# Fitting a minibinder to a Croceibacter hydrolase

This site posed a mixed chemical problem: a binder had to cover greasy loop side chains, satisfy exposed backbone groups and accommodate nearby charges. The target was a YqiA/YcfP family alpha/beta fold hydrolase from Croceibacter atlanticus.

Target sequence: MNILYLHGLDSSLSEEKLEVLKPHGNIFYPQLDYRENSNCLDYVLKQYKDLKFHAIIGSSMGGFLGYHISNALNAPALLFNPALAYRTVHQDMRLIINDKPNYKSLILGAKDTVVTPVSTLDFVSHHINSKTNFSIKIRQELEHRIPVNIFEEEVKIFFNQVITTNK

Starting minibinder, 82 residues: SMEEEYFKKKKKFKELVEDMKKDPELLEKFKEFIKEEFNVDEEVKEELDKMNVKELVENFRPYLGLAVLRQVVKFWEEYKKQ

Backbone model:
């Protein structure tokens, strides 16, 4: 199973989180400079054009990127506090018409003051078309940053769901 | 805050949608705005041209974060000056 991990602004995939992901397949976790590259979406799609991804995982800015990559590749996504409603660093977008079903699991922190759950729920509430199947979980203890234990818990649930449904 | 601005601009977008239902020229100019502001393949341009207001909004919603909403509201304010 090929897995794409997308880190947030000024961040990277930690060794601890990489070890959480490794049991589930081959992990691709490109280093992205969102400040210097305003077109990270196209960069990732071009870099991996010959690969099939079975899962997309992202956090914050990488959650935003993962949302759109999931639509472009028709791949299931696990998105932690995705920065969908607003971002501090500009990213270009390509408008696509998504006519294929996809699955997105959103994990939102009730205590996230950087990317508020209210803004994220509003962004997805006028849901675009019938093609995206959302699972949304609000974790009362969770802030913007995702502790390794919560990351591991949600990753296990996500892959169990993906394998069972083969979607 | 960006959150407050997001909600304010989102409300203005809802008003724009209602106006497009009543103003075919506004709808067509909004389609041209989309083509200018986004990287849009030729196939997508053709699909946009066929869309009614409902279809357009359904396909455009994934892009309506604050950065895009700022440009949309700017477009609509410029249109209203005419």
């Amino acid at each position: 199973m090929n897995i794409l991990y997308l880190h947030g602004l000024d961040s990277s995939l930690s060794e601890e989180k990489l070890e959480v992901l490794k049991p589930h397949g081959n992990i691709f976790y490109p280093q992205l400079d969102y400040r210097e590259n305003s077109n990270c979406l196209d960069y990732v799609l071009k870099q991996y054009k010959d690969l099939k991804f079975h899962a997309i995982i992202g956090s914050s800015m990488g959650g935003f990127l993962g949302y759109h990559i999931s639509n472009a590749l028709n791949a299931p996504a696990l998105l932690f506090n995705p920065a969908l409603a607003y971002r501090t660093v500009h990213q270009d977008m390509r408008l696509i018409i998504n006519d294929k079903p996809n699955y997105k699991s959103l994990i939102l922190g009730a205590k996230d003051t950087v990317v508020t759950p209210v803004s994220t729920l509003d962004f997805v509430s006028h849901h675009i078309n019938s093609k995206t199947n959302f699972s949304i979980k609000i974790r009362q203890e969770l802030e913007h940053r995702i502790p390794v234990n919560i990351f591991e818990e949600e990753v296990k649930i996500f892959f169990n769901q993906v394998i069972t449904t083969n979607k | 805050s960006m959150e407050e601005e997001y909600f304010k601009k989102k409300k203005k977008f809802k008003e724009l949608v209602e106006d497009m239902k009543k103003d075919p020229e506004l709808l067509e100019k909004f389609k041209e705005f989309i083509k200018e502001e986004f990287n849009v393949d030729e196939e997508v341009k053709e699909e946009l041209d066929k869309m009614n207001v409902k279809e357009l909004v359904e396909n455009f919603r994934p892009y309506l974060g604050l950065a895009v909403l700022r440009q949309v509201v700017k477009f609509w304010e410029e249109y209203k000056k005419q």

All structures and binding changes were predicted by computation, and none was confirmed by measurement. At each step, a script made replacements in the baseline, the best binder so far. They came in groups, so no outcome could be assigned to one alone.

## The first helix and the loop at 38–40

The model said that Glu3→Arg, Val40→Leu, Glu58→Lys and Phe60→Tyr greatly weakened the interface. No reliable pose emerged, so the new contacts were unknown. Binder Glu3 had rested against target Tyr86 and hydrogen-bonded to Thr116, an arrangement that a longer, positive arginine may have disturbed.

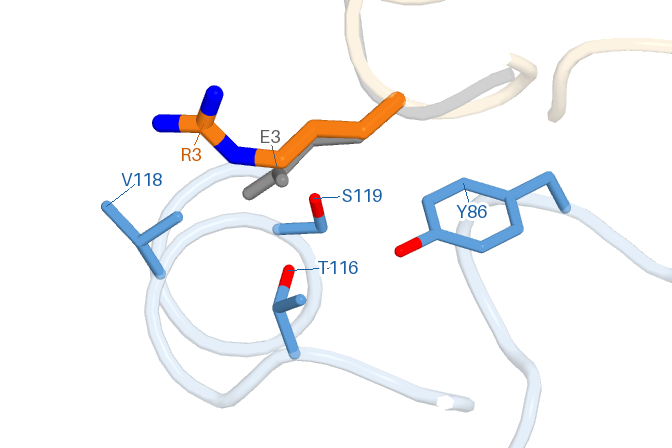
Glu3→Arg, with the old side chain gray, the new one orange, and target Tyr86, Thr116, Val118 and Ser119 blue. Throughout, dashed lines are the polar contacts of just the one model drawn; the discussion ignores those that don't recur across predictions.

Introduced into the starting binder, Glu3→Met, Ile34→Ala, Phe38→Arg and Leu64→Tyr were a large predicted setback. Binder Met3 preserved the packing but lost the hydrogen bond to target Thr116. Binder Arg38 bonded to the backbone of target Met93 instead of covering Met93 and Leu95, probably a poor trade on a greasy surface.

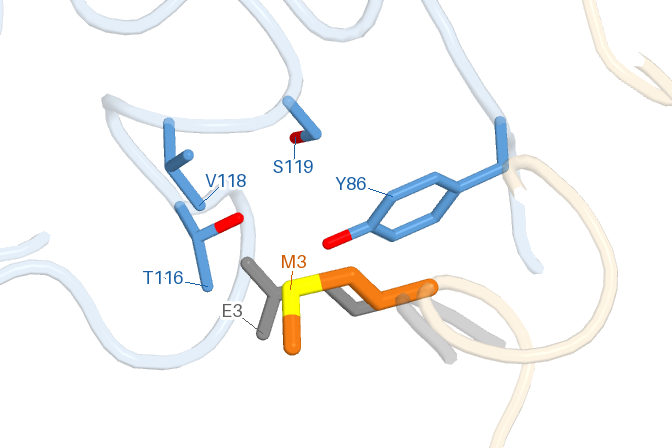
Glu3→Met beside target Tyr86 and Thr116.

Relative to the baseline, Lys10→Arg with Asn39→Lys was expected to bind better, and both were kept. Binder Lys39 added a salt bridge to target Asp42 and hydrogen bonds to the target's Asn39 and Met93 backbone, plausibly fastening the loops together. Binder Arg10 traded a salt bridge with target Asp122 for a hydrogen bond to His126.

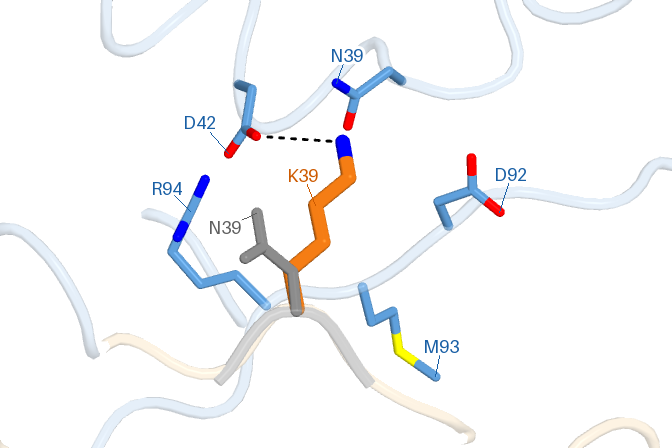
Binder Asn39→Lys beside target Asn39, Asp42 and Met93.

## The fourth helix and the target's loop

Against this new baseline, the Arg61→Leu and Tyr63→Arg variant lost heavily on predicted affinity. Binder Leu61 let go of target His126 and His127. Binder Tyr63 had nestled against target His68, Met93 and Leu95 while hydrogen-bonding to the loop's backbone. Arginine lay against target Ile97 instead, and the whole binder shifted, suggesting a lost anchor.

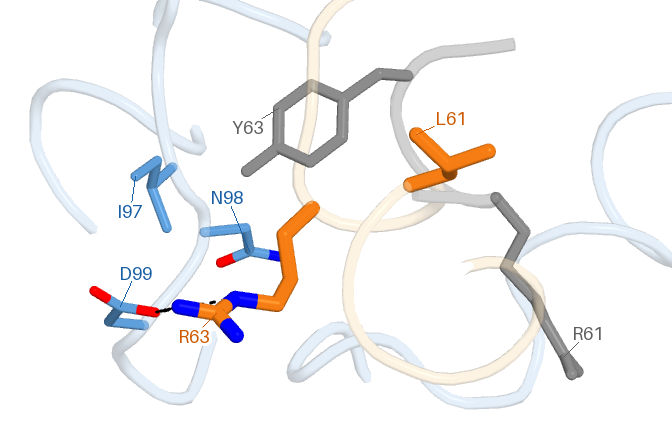
Tyr63→Arg and Arg61→Leu with target Ile97, Asn98 and Asp99, the old binder overlaid on the new pose.

In the model, Arg10→Glu with Lys39→Leu left the binder about as sticky as before, and neither was kept. Binder Leu39 lost the bridge to target Asp42 but retained the backbone pairing, while binder Glu10 still bonded to target His126 despite nearby Asp122. Positive charge therefore seemed dispensable at these positions.

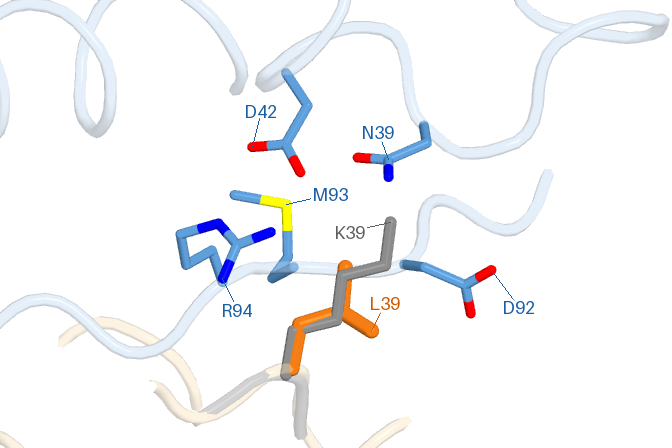
Lys39→Leu beside target Asp42, Met93 and Arg94.

The model said that Lys14→Glu with Phe38→Leu strengthened the interface, and both entered the baseline. Binder Leu38 reached target Met93 and Leu95, where phenylalanine had by then covered only Met93, so the branched side chain may have fitted better. Binder Glu14 merely grazed target His126, while binder Arg10 gained a salt bridge to target Asp122.

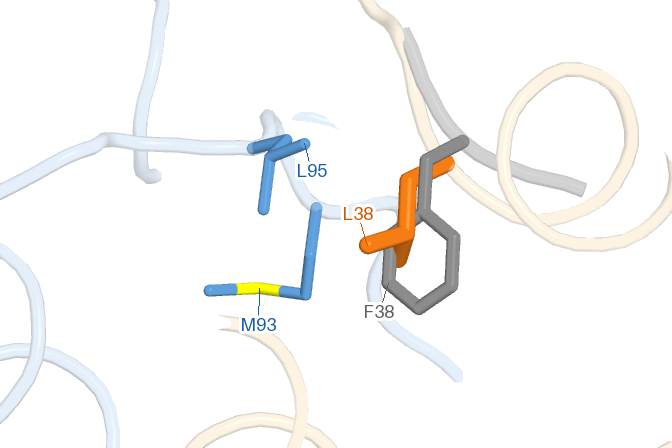
Phe38→Leu beside target Met93 and Leu95.

Introduced into this binder, Lys39→Asp and Leu48→Ala were a severe setback for predicted binding. Binder Asp39 lost the bonds to target Asn39, Asp42 and Met93, perhaps because one carboxylate repelled another. In the binder's third helix, the small Ala48 no longer reached target Leu95.

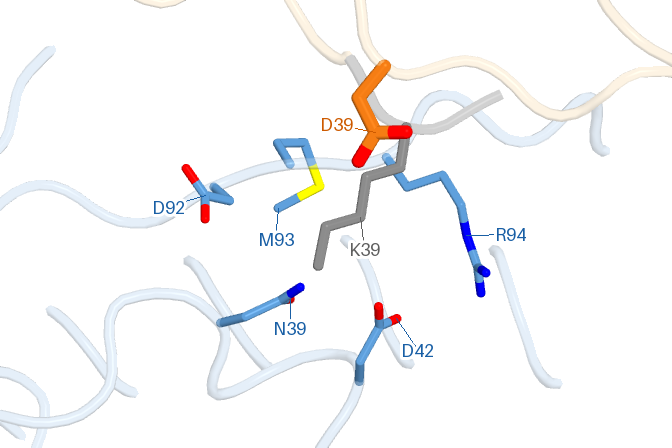
Lys39→Asp beside target Asp42, Asp92 and Arg94.

## Polar contacts of the first helix and loops

Relative to the baseline, Tyr6→Leu, Arg10→Gly, Lys39→Arg and Asn59→Leu were expected to bind far worse. Without a trustworthy pose, the cause remained uncertain. Leucine could not reproduce binder Tyr6's side-chain hydrogen bonds to target Asp122 and Phe123, however, and glycine could not form a salt bridge.

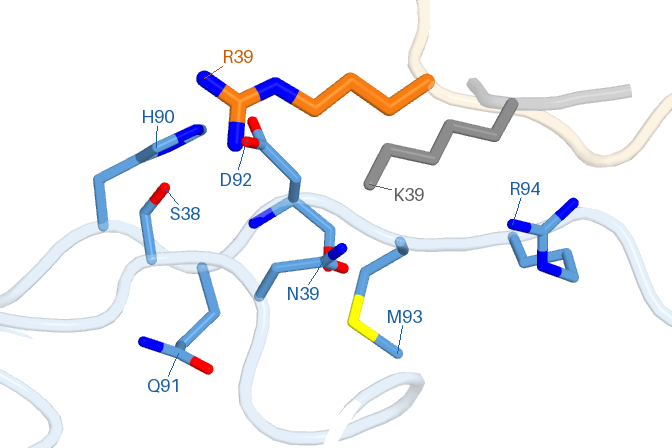
Lys39→Arg near target Asn39, Asp92 and Arg94, the variant overlaid on the earlier pose.

Against the baseline, the Glu3→Asp and Leu66→Val variant roughly tied on computed affinity and was set aside. Binder Asp3 hydrogen-bonded to target Tyr86, Thr116 and Ser119, a gain possibly offset by binder Arg10 losing its salt bridge. In the binder's fifth helix, Val66 preserved the backbone bond to target Ala85 and the contact with Tyr86.

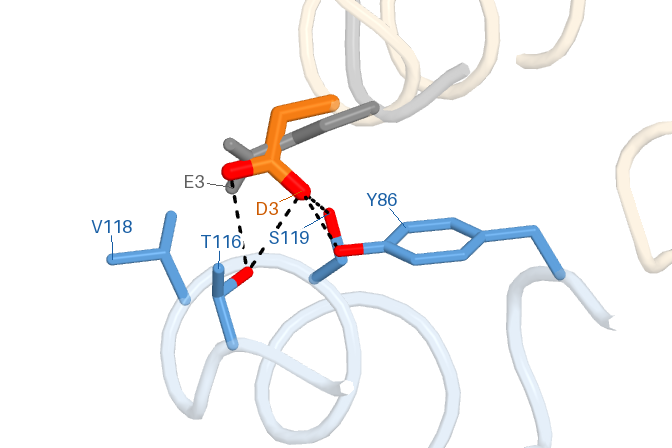
Glu3→Asp beside target Tyr86, Thr116 and Ser119.

Met2→Val, Glu3→Arg, Lys39→Glu and Asp41→Gln rendered the modelled binder far less sticky. It could not be placed with confidence. The replacements removed charges that had paired binder Lys39 with target Asp42 and binder Asp41 with target Arg94, which may have contributed.

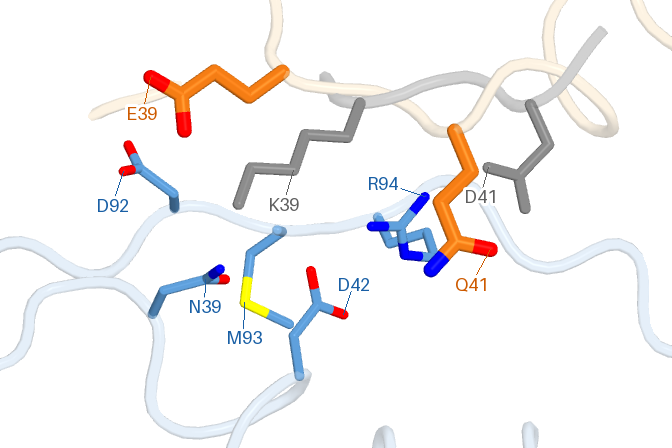
Lys39→Glu and Asp41→Gln near target Asp42 and Arg94, the variant overlaid on the earlier pose.

## The third helix

The model said that Lys8→Glu, Glu47→Arg, Phe60→Ile and Gln71→Lys strengthened the interface, and all were carried forward. Binder Arg47 stayed against target Ile97 and added a salt bridge to Asp99, suiting arginine's hydrocarbon stem and charged tip. The other replaced residues made no lasting target contact, though indirect effects remained possible. Binder Pro62 also settled against target Tyr67.

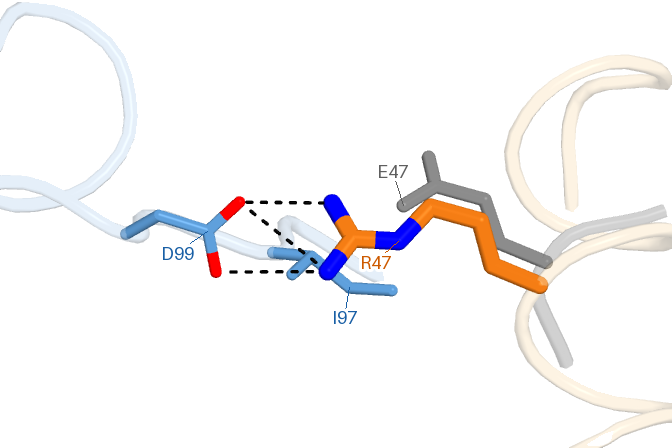
Glu47→Arg beside target Ile97 and Asp99.

## Around binder Pro62 and Tyr63

Introduced into the updated baseline, Phe7→Trp and Pro62→Gln were a predicted setback. Binder Gln62 gained a hydrogen bond to target Asn71, but the bulkier binder Trp7 lost touch with target Ser119, and binder Tyr6 lost its bond to target Phe123. The new polar contacts apparently did not compensate.

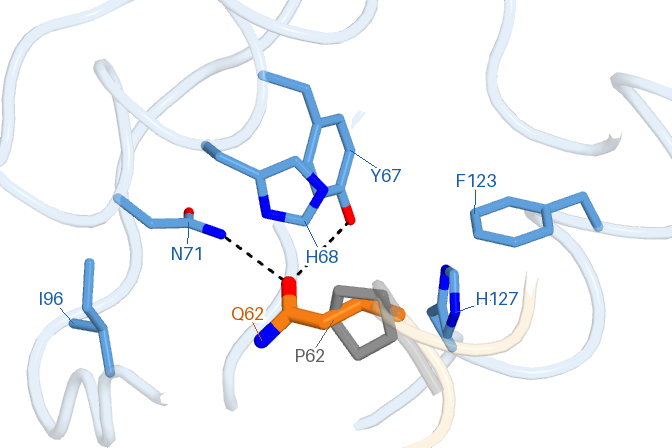
Pro62→Gln beside target Tyr67, His68, Asn71 and His127.

Relative to the baseline, Met2→Ala, Lys39→Glu, Pro62→Arg and Gly65→Tyr were expected to bind far worse. Binder Glu39 sat near target Asp42 and Asp92, suggesting repulsion, and binder Leu38 lost its packing. Binder Ala2 and Arg62 gave up target Thr88 and Tyr67, respectively, although binder Tyr65 found new contacts.

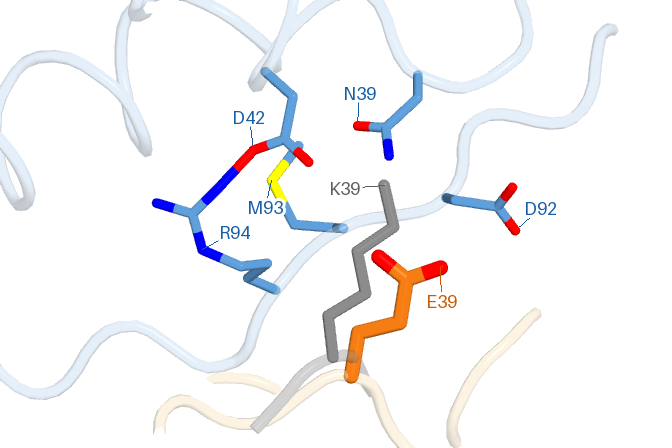
Lys39→Glu beside target Asp42 and Asp92.

Against the baseline, the Pro62→Thr and Leu66→Met variant lost on predicted affinity. Both positions kept their target partners, so the contacts did not explain the result. Proline's rigid ring may have helped hold the local backbone in shape.

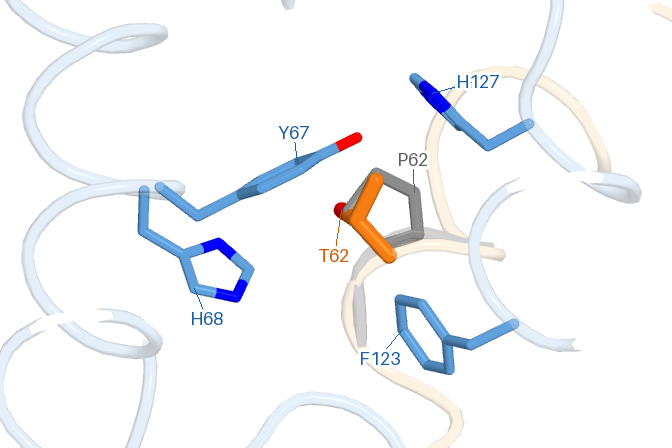
Pro62→Thr beside target Tyr67, His68 and His127.

Tyr6→Lys with Pro62→Ala rendered the binder much less sticky in the model. Binder Lys6 bonded to the backbone of target Ala85 but gave up tyrosine's packing and hydrogen bonds at target Asp122 and Phe123. Binder Met2 and Glu3 also lost packing, suggesting a loosened first helix, and binder Ala62 fell short of target His127.

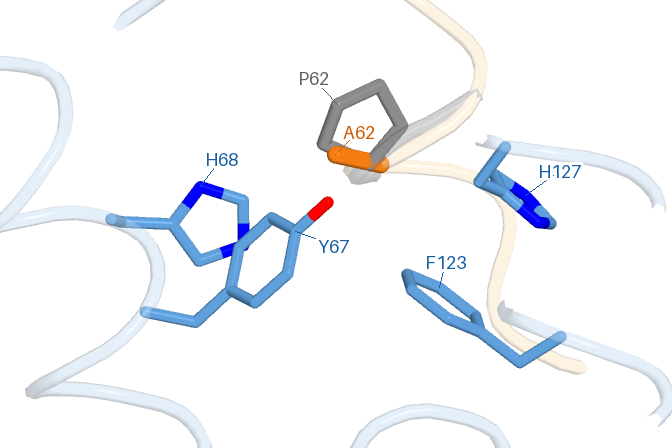
Pro62→Ala beside target Tyr67 and His127.

The model said that Glu3→Leu, Lys39→Arg, Asn59→Phe and Tyr63→His weakened the interface. Binder Arg39 kept the bridge to target Asp42, and binder Phe59 covered more of the target's loop. However, binder Leu3 lost the bond to target Thr116, and the smaller binder His63 left target His68, Met93 and Arg94. These losses probably outweighed the gains.

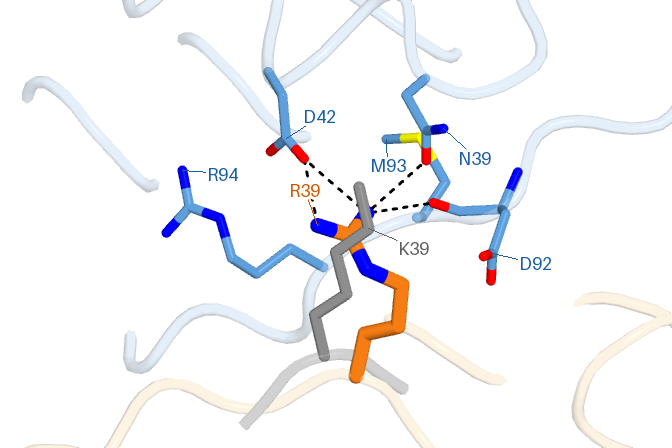
Lys39→Arg beside target Asp42, Asp92 and Arg94.

## What the target wanted from a binder

The best design, predicted to bind far better than the start, carried Lys8→Glu, Lys10→Arg, Lys14→Glu, Phe38→Leu, Asn39→Lys, Glu47→Arg, Phe60→Ile and Gln71→Lys.

Final sequence: SMEEEYFEKRKKFEELVEDMKKDPELLEKFKEFIKEELKVDEEVKERLDKMNVKELVENIRPYLGLAVLRKVVKFWEEYKKQ

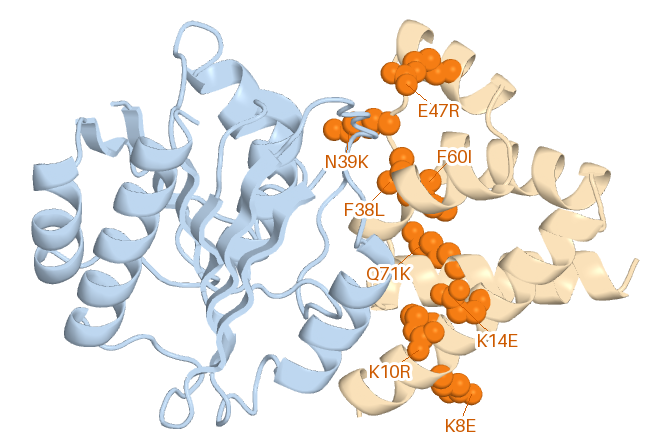
The final complex, with the target pale blue, the binder pale orange and the replaced side chains as orange spheres.

The predictions favored tyrosines at binder positions 6 and 63, each combining ring packing with hydrogen bonds, along with an acid at 3, arginine at 61 and proline at 62. Along the target's Met93–Ile97 stretch, they favored hydrophobic cover, including binder Leu38, and backbone pairing through position 39. Binder Lys39 and Arg47 complemented target Asp42 and Asp99, although a variant with leucine at 39 tied.

The predictions disfavored designs with an acid at binder position 39, arginine at 3 or 38, or either tyrosine or the proline replaced. Each preference was inferred from replacements made in combination.